# Designing a minibinder against Hcp

The surface this binder covers on Hcp, the type VI secretion system tube protein of Marinihelvus fidelis, has three parts: a largely hydrophobic helical patch, an exposed strand edge and an acidic loop. The binder lays a helix across this surface and pairs one of its own strands with the edge.

Target sequence: MAGLTGEAEMSNTARRTIATAAIVAAGASLPVDADAAAYLKLGDIKGESQHKVYKDHIEVLTWSWGVAKPVDVGSKKTGRSTAPCKMATLEMNKLMGVSSVPIVRAVAVGDLLPDATLILTNETAEGPMEYYKFDMRDVFVSDYAVSGSDDSVPTETFTLNFLEVDIEYTITKNTGETTQGPRFMIPSETCQQ

Starting binder: DDIFEEIFRLWRELRRAMRDGSPAERERARRRLERALEESGLPFELRVGDPRNPAVFIRIRAR

Predicted structure:
């Protein structure tokens, strides 16, 4: 599981930043799109996506998550801690939409959602290609925030806590063919939030 | 009926008052929103900007 500590998550910590500066100089041939490359299925909460494959998923703009194992410096032996590892909560940003009120209500009620799935995609000529999947179990929403002015669609953040996560990576070959890559399950006895 | 639908409605009203309202209208909208947040019974944070930076921020947390 050490390979999942921060390193696997870092493959997507670089948000999709679309450099608009090149477009200003040349009167761009195509508009620069901010693409929702991440889709969240959150229990039965209906999201904003109209995507053919991810209809009614929540469209996630950015996300962050991490795993760490505390080092017990009091143990002089090997430096390897016997303390349980810690998982961060999953924090996500989205534009305000139809899921906003149900998400806030989930915070208030404290409902345990049996599962949630965060799916990271790249668009290809053949449609979306999934490259990471976070399958979470025993999920609840612990935090919600929104900020906005009249100049733009407001952004909001929300936070998921969960008991277990199964992380799956999909490898895409140069031919476009996909194969299942590494898969990791983090059970509650191994890591806690 | 639904306090969270009302919170979002009042939040939009305050944003409008920040853009177009008098100081009195902004303060009235702020108080309405704050009362609805209090009625939710959840820990919350409300931050209100000013006419130069008119954003309205709400955070709501589980107990």
């Amino acid at each position: 599981m050490a390979g999942l500590t921060g390193e696997a998550e870092m493959s997507n910590t670089a948000r999709r930043t679309i450099a608009t500066a090149a477009i200003v100089a040349a009167g761009a041939s195509l508009p620069v799109d901010a693409d929702a490359a991440a889709y969240l299925k959150l229990g039965d909460i209906k999201g904003e996506s109209q995507h053919k494959v991810y209809k009614d998923h929540i469209e996630v703009l950015t996300w962050s998550w991490g795993v760490a194992k505390p080092v017990d410096v009091g143990s002089k032996k090997t430096g390897r801690s016997t303390a349980p590892c810690k998982m961060a909560t999953l924090e996500m940003n989205k534009l305000m939409g139809v899921s906003s009120v149900p998400i806030v209500r989930a915070v208030a009620v404290g409902d345990l959602l049996p599962d949630a799935t965060l799916i990271l995609t790249n668009e290809t000529a053949e449609g979306p290609m999934e490259y990471y999947k976070f399958d979470m179990r025993d999920v609840f929403v612990s935090d919600y925030a929104v900020s906005g002015s009249d100049d733009s669609v407001p952004t909001e953040t929300f936070t998921l806590n969960f008991l277990e996560v199964d992380i799956e990576y999909t490898i895409t070959k140069n031919t476009g063919e996909t194969t299942q890559g590494p898969r990791f399950m983090i059970p509650s006895e191994t890591c806690q939030q | 009926d639904d306090i969270f639908e009302e919170i979002f409605r009042l939040w939009r009203e305050l944003r409008r008052a920040m853009r177009d309202g008098s100081p009195a209208e902004r303060e009235r909208a702020r108080r309405r929103l704050e009362r609805a947040l209090e009625e939710s019974g959840l820990p919350f944070e409300l931050r209100v900007g000013d006419p130069r930076n008119p954003a309205v921020f709400i955070r709501i947390r589980a107990r």

All structures and binding changes here come from a computer model's assessment of predicted interfaces, and none is measured. Each variant is compared with the working design, the best so far, and its substitutions are kept only where stated. Residues numbered up to 63 are the binder's, and higher numbers are the target's.

## The binder helix

Q: Binder F4 rests on target V104, R105 and A108. R15 forms a salt bridge with D150 and a hydrogen bond to the S149 backbone. What does F4Y/R15E do?

A: It is predicted to weaken binding. Y4 keeps the same partners, while E15 retains the hydrogen bond but loses the salt bridge. An acid beside D150 may be repelled, though Y4 could also contribute.

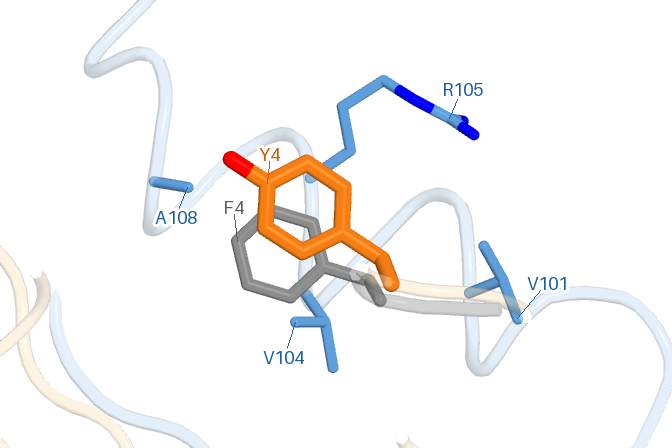
F4Y beside target V104, R105 and A108, with the old side chain gray, the new one orange and target residues blue. These views use one predicted model apiece and draw its polar contacts as dashes; the description keeps to bonds found in a majority of the models.

Q: F8 nestles among target M96, S100, V101, V104 and Y144, while strand residue R59 touches A145 and pairs with D143. How does F8Y/R59M fare?

A: Predicted affinity falls sharply, and the model cannot place the binder reliably. A hydroxyl in a greasy site or the missing positive charge could be responsible.

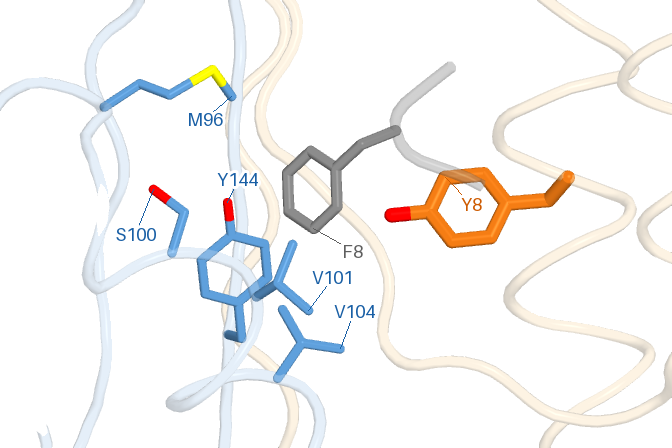
F8Y overlaid on the earlier pose, among target M96, S100, V101, V104 and Y144.

Q: What if R15, with its bonds to target S149 and D150, is replaced in R15L?

A: The variant ranks higher and becomes the working design. L15 lies against G148, S149 and D150. Nonpolar packing on the loop apparently outweighs the lost polar bonds, which may be worth little near water.

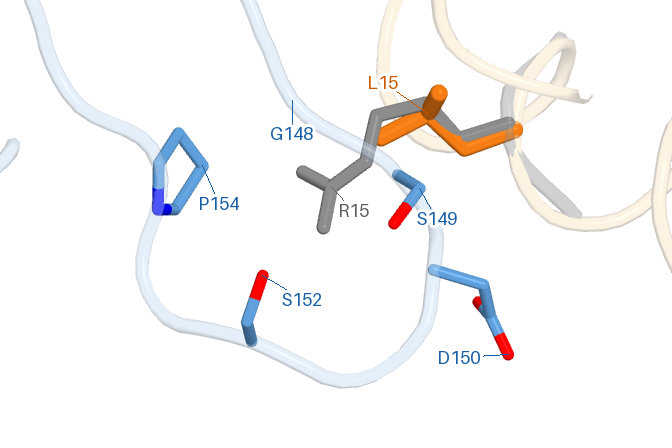
R15L beside target G148, S149 and D150.

## The helix and neighboring positions

Q: R12 only grazes target M96, and loop residue F44 has no stable target contact. What follows from R12Y/F44L?

A: The pair is predicted to be strongly deleterious. Neither new side chain engages the target steadily. Elsewhere, R19 trades its D150 salt bridge for other loop contacts, and F57 and R59 lose some packing, suggesting an indirect effect.

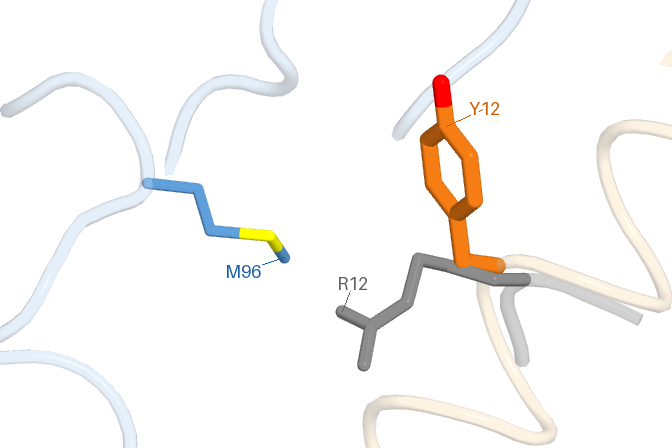
R12Y near target M96.

Q: F4 covers target V104, R105 and A108, and loop residue L42 also touches A108. Does F4L/L42Y help?

A: By the model, it is less likely to bind. L4 no longer reaches A108, while Y42 still does. That small difference does not clearly explain the result.

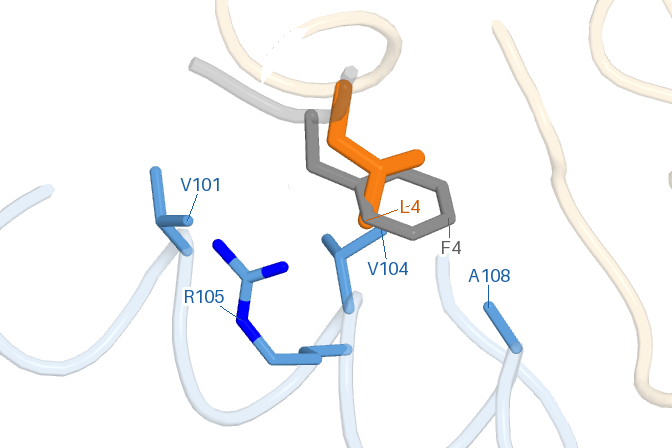
F4L beside target V104, R105 and A108.

Q: I58 pairs with target V146 through a backbone hydrogen bond. What does I58V change?

A: It is predicted to be neutral, and I58 stays. The bond persists, as expected when one strand-favoring side chain replaces another.

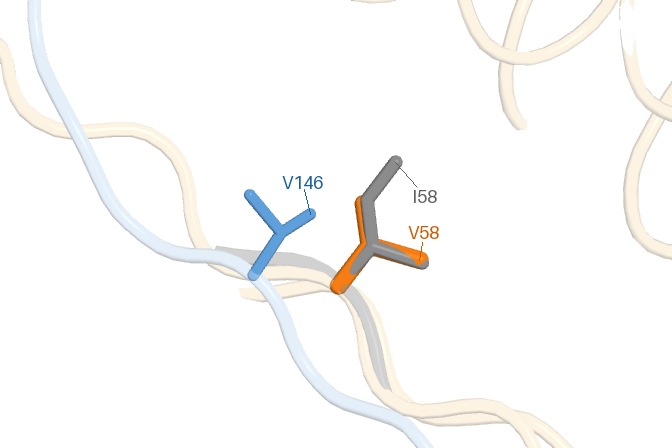
I58V beside target V146.

Q: F44 makes no lasting contact with the target. What does F44L do alone?

A: It ranks far lower, with no reliable bound arrangement. The ring may support the binder's own fold, and its loss could account for the R12Y/F44L result.

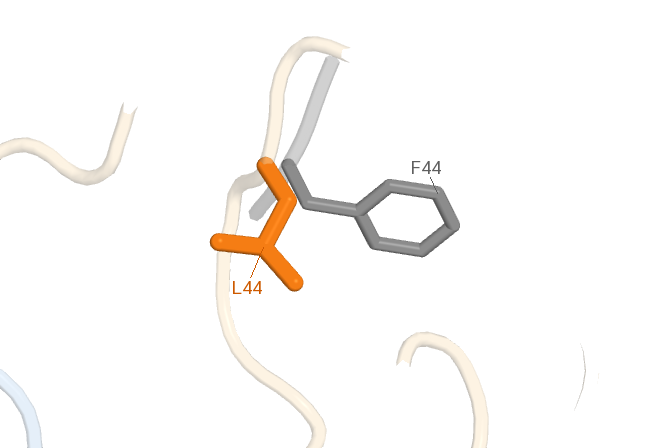
F44L overlaid on the earlier pose, with no target residue close enough to draw.

Q: F8 sits between target M96, S100, V101, V104 and Y144, and I58 bonds to the V146 backbone. How does F8W/I58V compare?

A: Predicted affinity falls. V58 keeps its bond, but W8 loses V104 and Y144. Since I58V alone is neutral, the likely cause is a ring too bulky to seat as phenylalanine does.

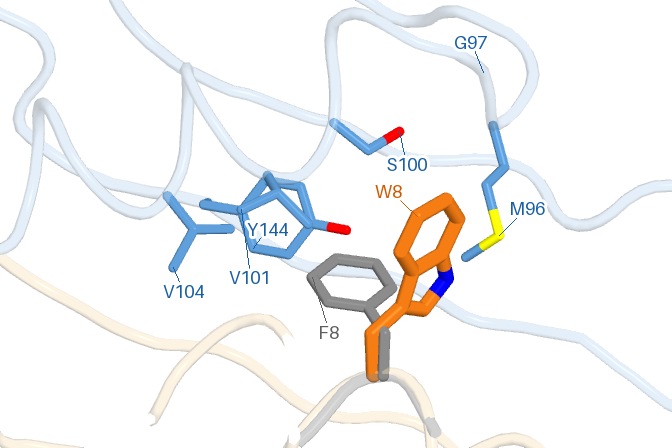
F8W among target M96, S100, V101, V104 and Y144.

Q: Next to F8's site, W11 spans target M96, V146, S147, G148 and P154. What about F8W/W11M?

A: This is predicted to weaken binding. W8 touches M96 and V104 and hydrogen-bonds to Y144, but leaves S100 and V101. M11 reaches only V146 and P154. The new bond probably cannot repay the reduced packing.

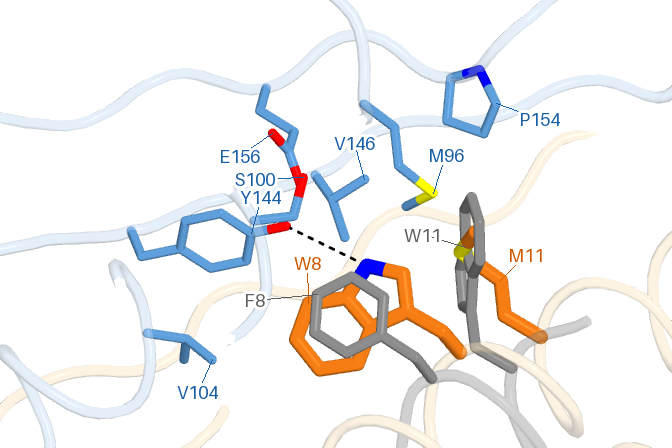
F8W/W11M with target M96, V104, Y144, V146 and P154.

## The strand edge

Q: Loop residue A55 brushes target S147, G148 and S149, and I58 pairs with V146. What does A55E/I58V bring?

A: It is predicted to be beneficial, and both substitutions carry forward. E55 hydrogen-bonds to S147 and lies against S147 and G148, although L15 leaves G148. V58 keeps the backbone bond and was neutral alone, so glutamate's longer, polar reach probably supplies the gain.

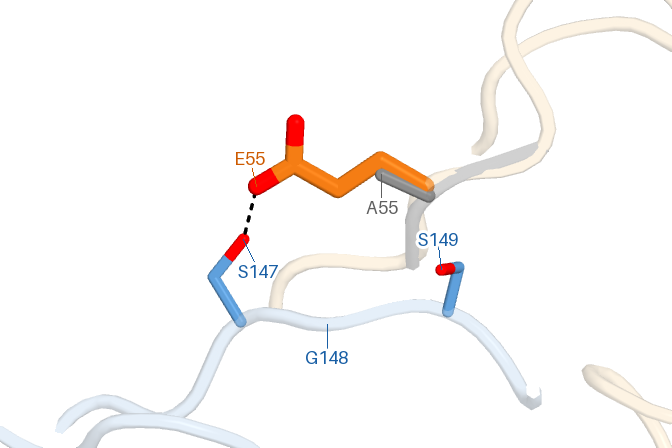
A55E beside target S147, G148 and S149.

Q: V58 holds the backbone of target V146, and R61 forms a salt bridge with D143. How does V58A/R61Y fare?

A: The model finds it much less likely to bind and settles on no convincing complex. Alanine favors strands less than valine, and tyrosine cannot supply the charge, so either might matter.

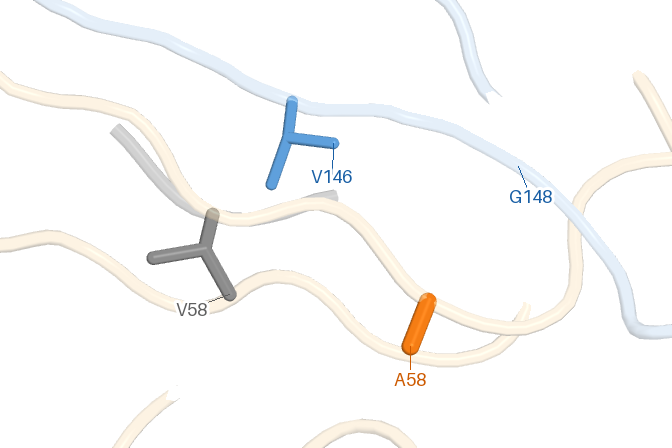
V58A overlaid on the earlier pose, near target V146 and G148.

Q: V56 makes a backbone hydrogen bond with target G148, while R59 contacts D143 and A145. What happens with V56F/R59Y?

A: Predicted affinity drops steeply and the binder shifts. F56 meets S149 and D150 but loses the G148 bond. Y59 lies on A145 and S147 without a salt bridge, and E55 loses its hydrogen bond. The rings appear to disturb strand pairing, though their effects cannot be separated.

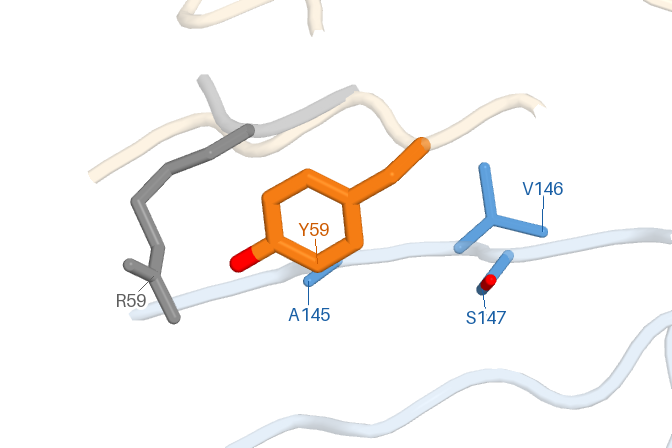
R59Y near target A145, V146 and S147, with the old binder overlaid on the new pose.

Q: V56 pairs with target G148. What does V56P do?

A: It is predicted to weaken binding greatly. The binder moves, P56 only skims G148 and S149, and E55's bond to S147 disappears. Proline has no backbone NH and fits strands poorly, which probably unfastens this end of the pairing.

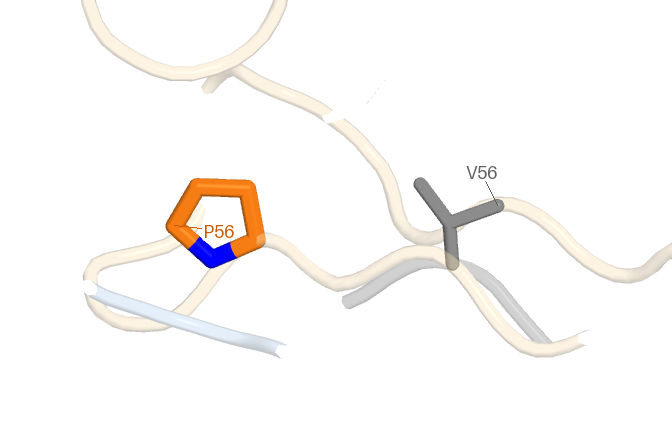
V56P, with the old binder overlaid on the new pose and no target residue close enough to draw.

Q: R12 scarcely reaches target M96, and V58 meets V146 through the backbone. How does R12Y/V58M compare?

A: Predicted affinity rises, and this becomes the working design. Y12 rests on M96, while M58 adds side-chain contact with V146 and keeps the backbone bond. Both plausibly bury more nonpolar surface, but neither is tested alone.

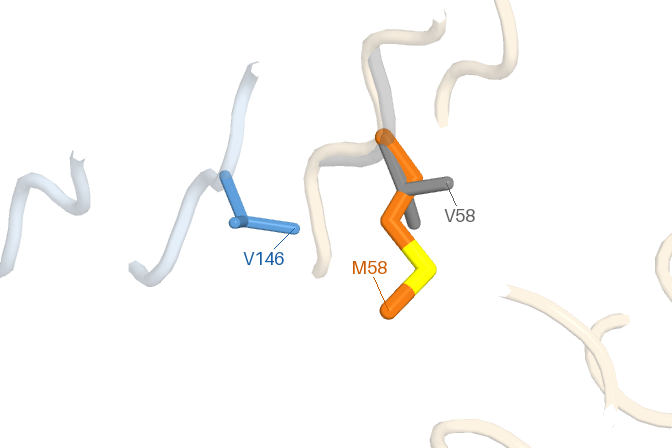
V58M beside target V146.

## The helical patch and adjoining strand

Q: F4 still lies on target V104, R105 and A108. What does F4L do by itself?

A: It ranks about level, so F4 stays. L4 keeps V104 and R105, suggesting that this position's contact with A108 is dispensable here.

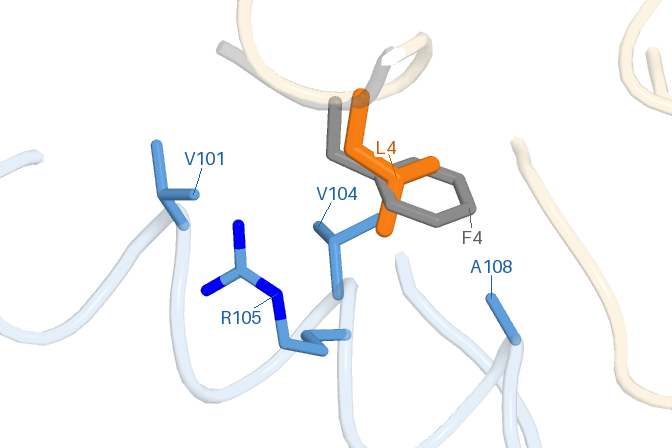
F4L near target V104, R105 and A108.

Q: L42 touches target A108. What about L42Y alone?

A: It is predicted to strengthen binding and is kept. Y42 remains on A108, while F44 now reaches V104 and I60 gains V107 and A108. The ring may settle its neighbors against the target helix. The earlier F4L/L42Y result suggests that the benefit depends on the surrounding sequence.

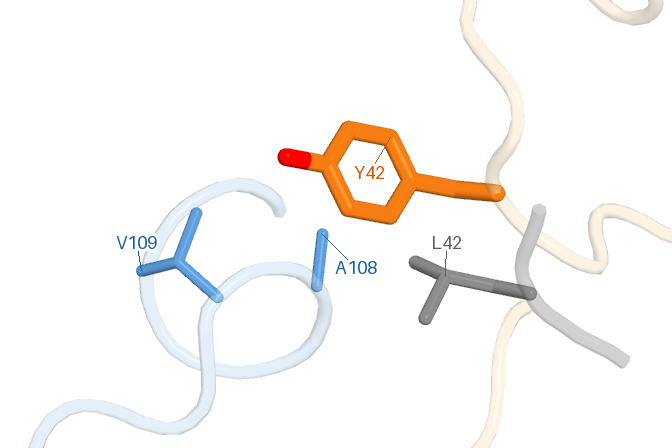
L42Y beside target A108 and V109.

Q: Y42 rests on target A108, and V56 bonds to the G148 backbone. What does Y42I/V56T do?

A: The variant ranks much lower. Both contacts survive, but W11 loses G148 and P154, and F44 loses V104. Removing the ring or making position 56 polar may loosen the surrounding packing.

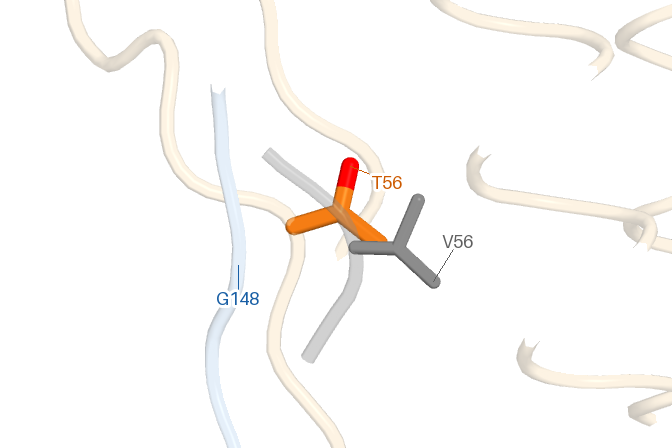
V56T beside target G148.

Q: F8 contacts target M96, S100, V101, V104 and Y144, while R59 pairs with D143 and touches A145. How does F8Y/R59L fare?

A: It is predicted to be deleterious. Y8 loses V104 and Y144, and L59 keeps A145 without the salt bridge. A poorly accommodated hydroxyl and the lost charge are both plausible causes.

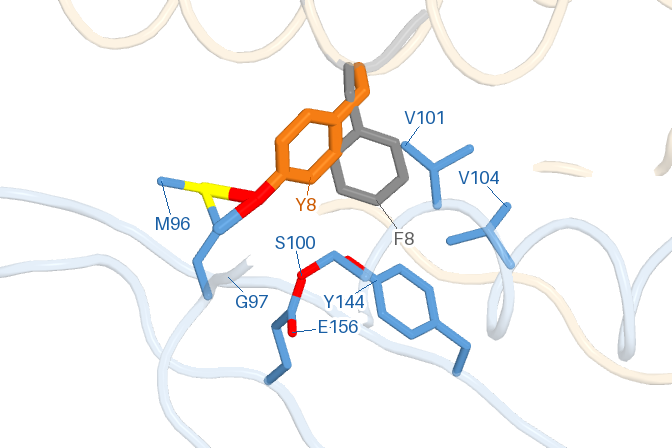
F8Y among target M96, S100, V101, V104 and Y144.

## What the target wants

The best design carries R12Y/R15L/L42Y/A55E/I58M. It ranks far higher than the start, and its interface is predicted with confidence.

Final binder: DDIFEEIFRLWYELLRAMRDGSPAERERARRRLERALEESGYPFELRVGDPRNPEVFMRIRAR

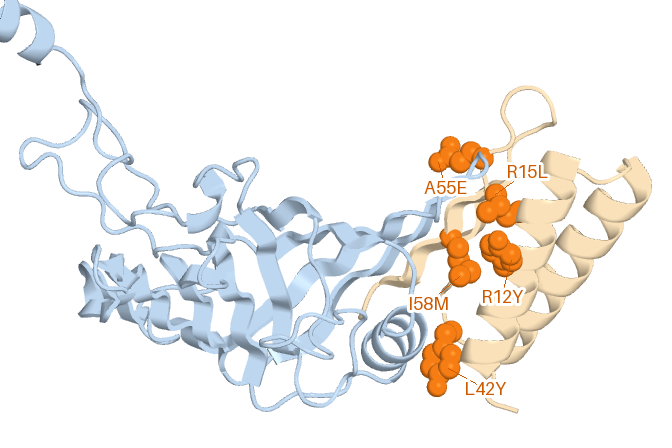
The final complex, with the target pale blue, the binder pale orange and side chains changed from the start as orange spheres.

The predictions favor a hydrophobic helix face, with F8 in the site formed by target M96, V101, V104 and Y144, and W11 reaching V146 and P154. Leucine is preferred at 15, against the target loop. Position 4 accepts phenylalanine or leucine in the later design, where tyrosine at 42 also helps cover the target helix. F44 is worth keeping even when it makes no direct contact.

Along the edge, the model favors backbone pairing of binder positions 56, 58, 60 and 62 with target G148, V146, Y144 and S142. Valine suits 56, and isoleucine, valine or methionine suits 58. Polar partners line the margins: E55 with target S147, R59 and R61 with D143, R19 with the acidic loop, and D2 with R105.

The clearest substitutions to avoid are proline at 56 and leucine at 44. Variants that enlarge F8, shrink W11, put an acid at 15 or remove an arginine facing D143 also rank lower, although that evidence comes from paired substitutions.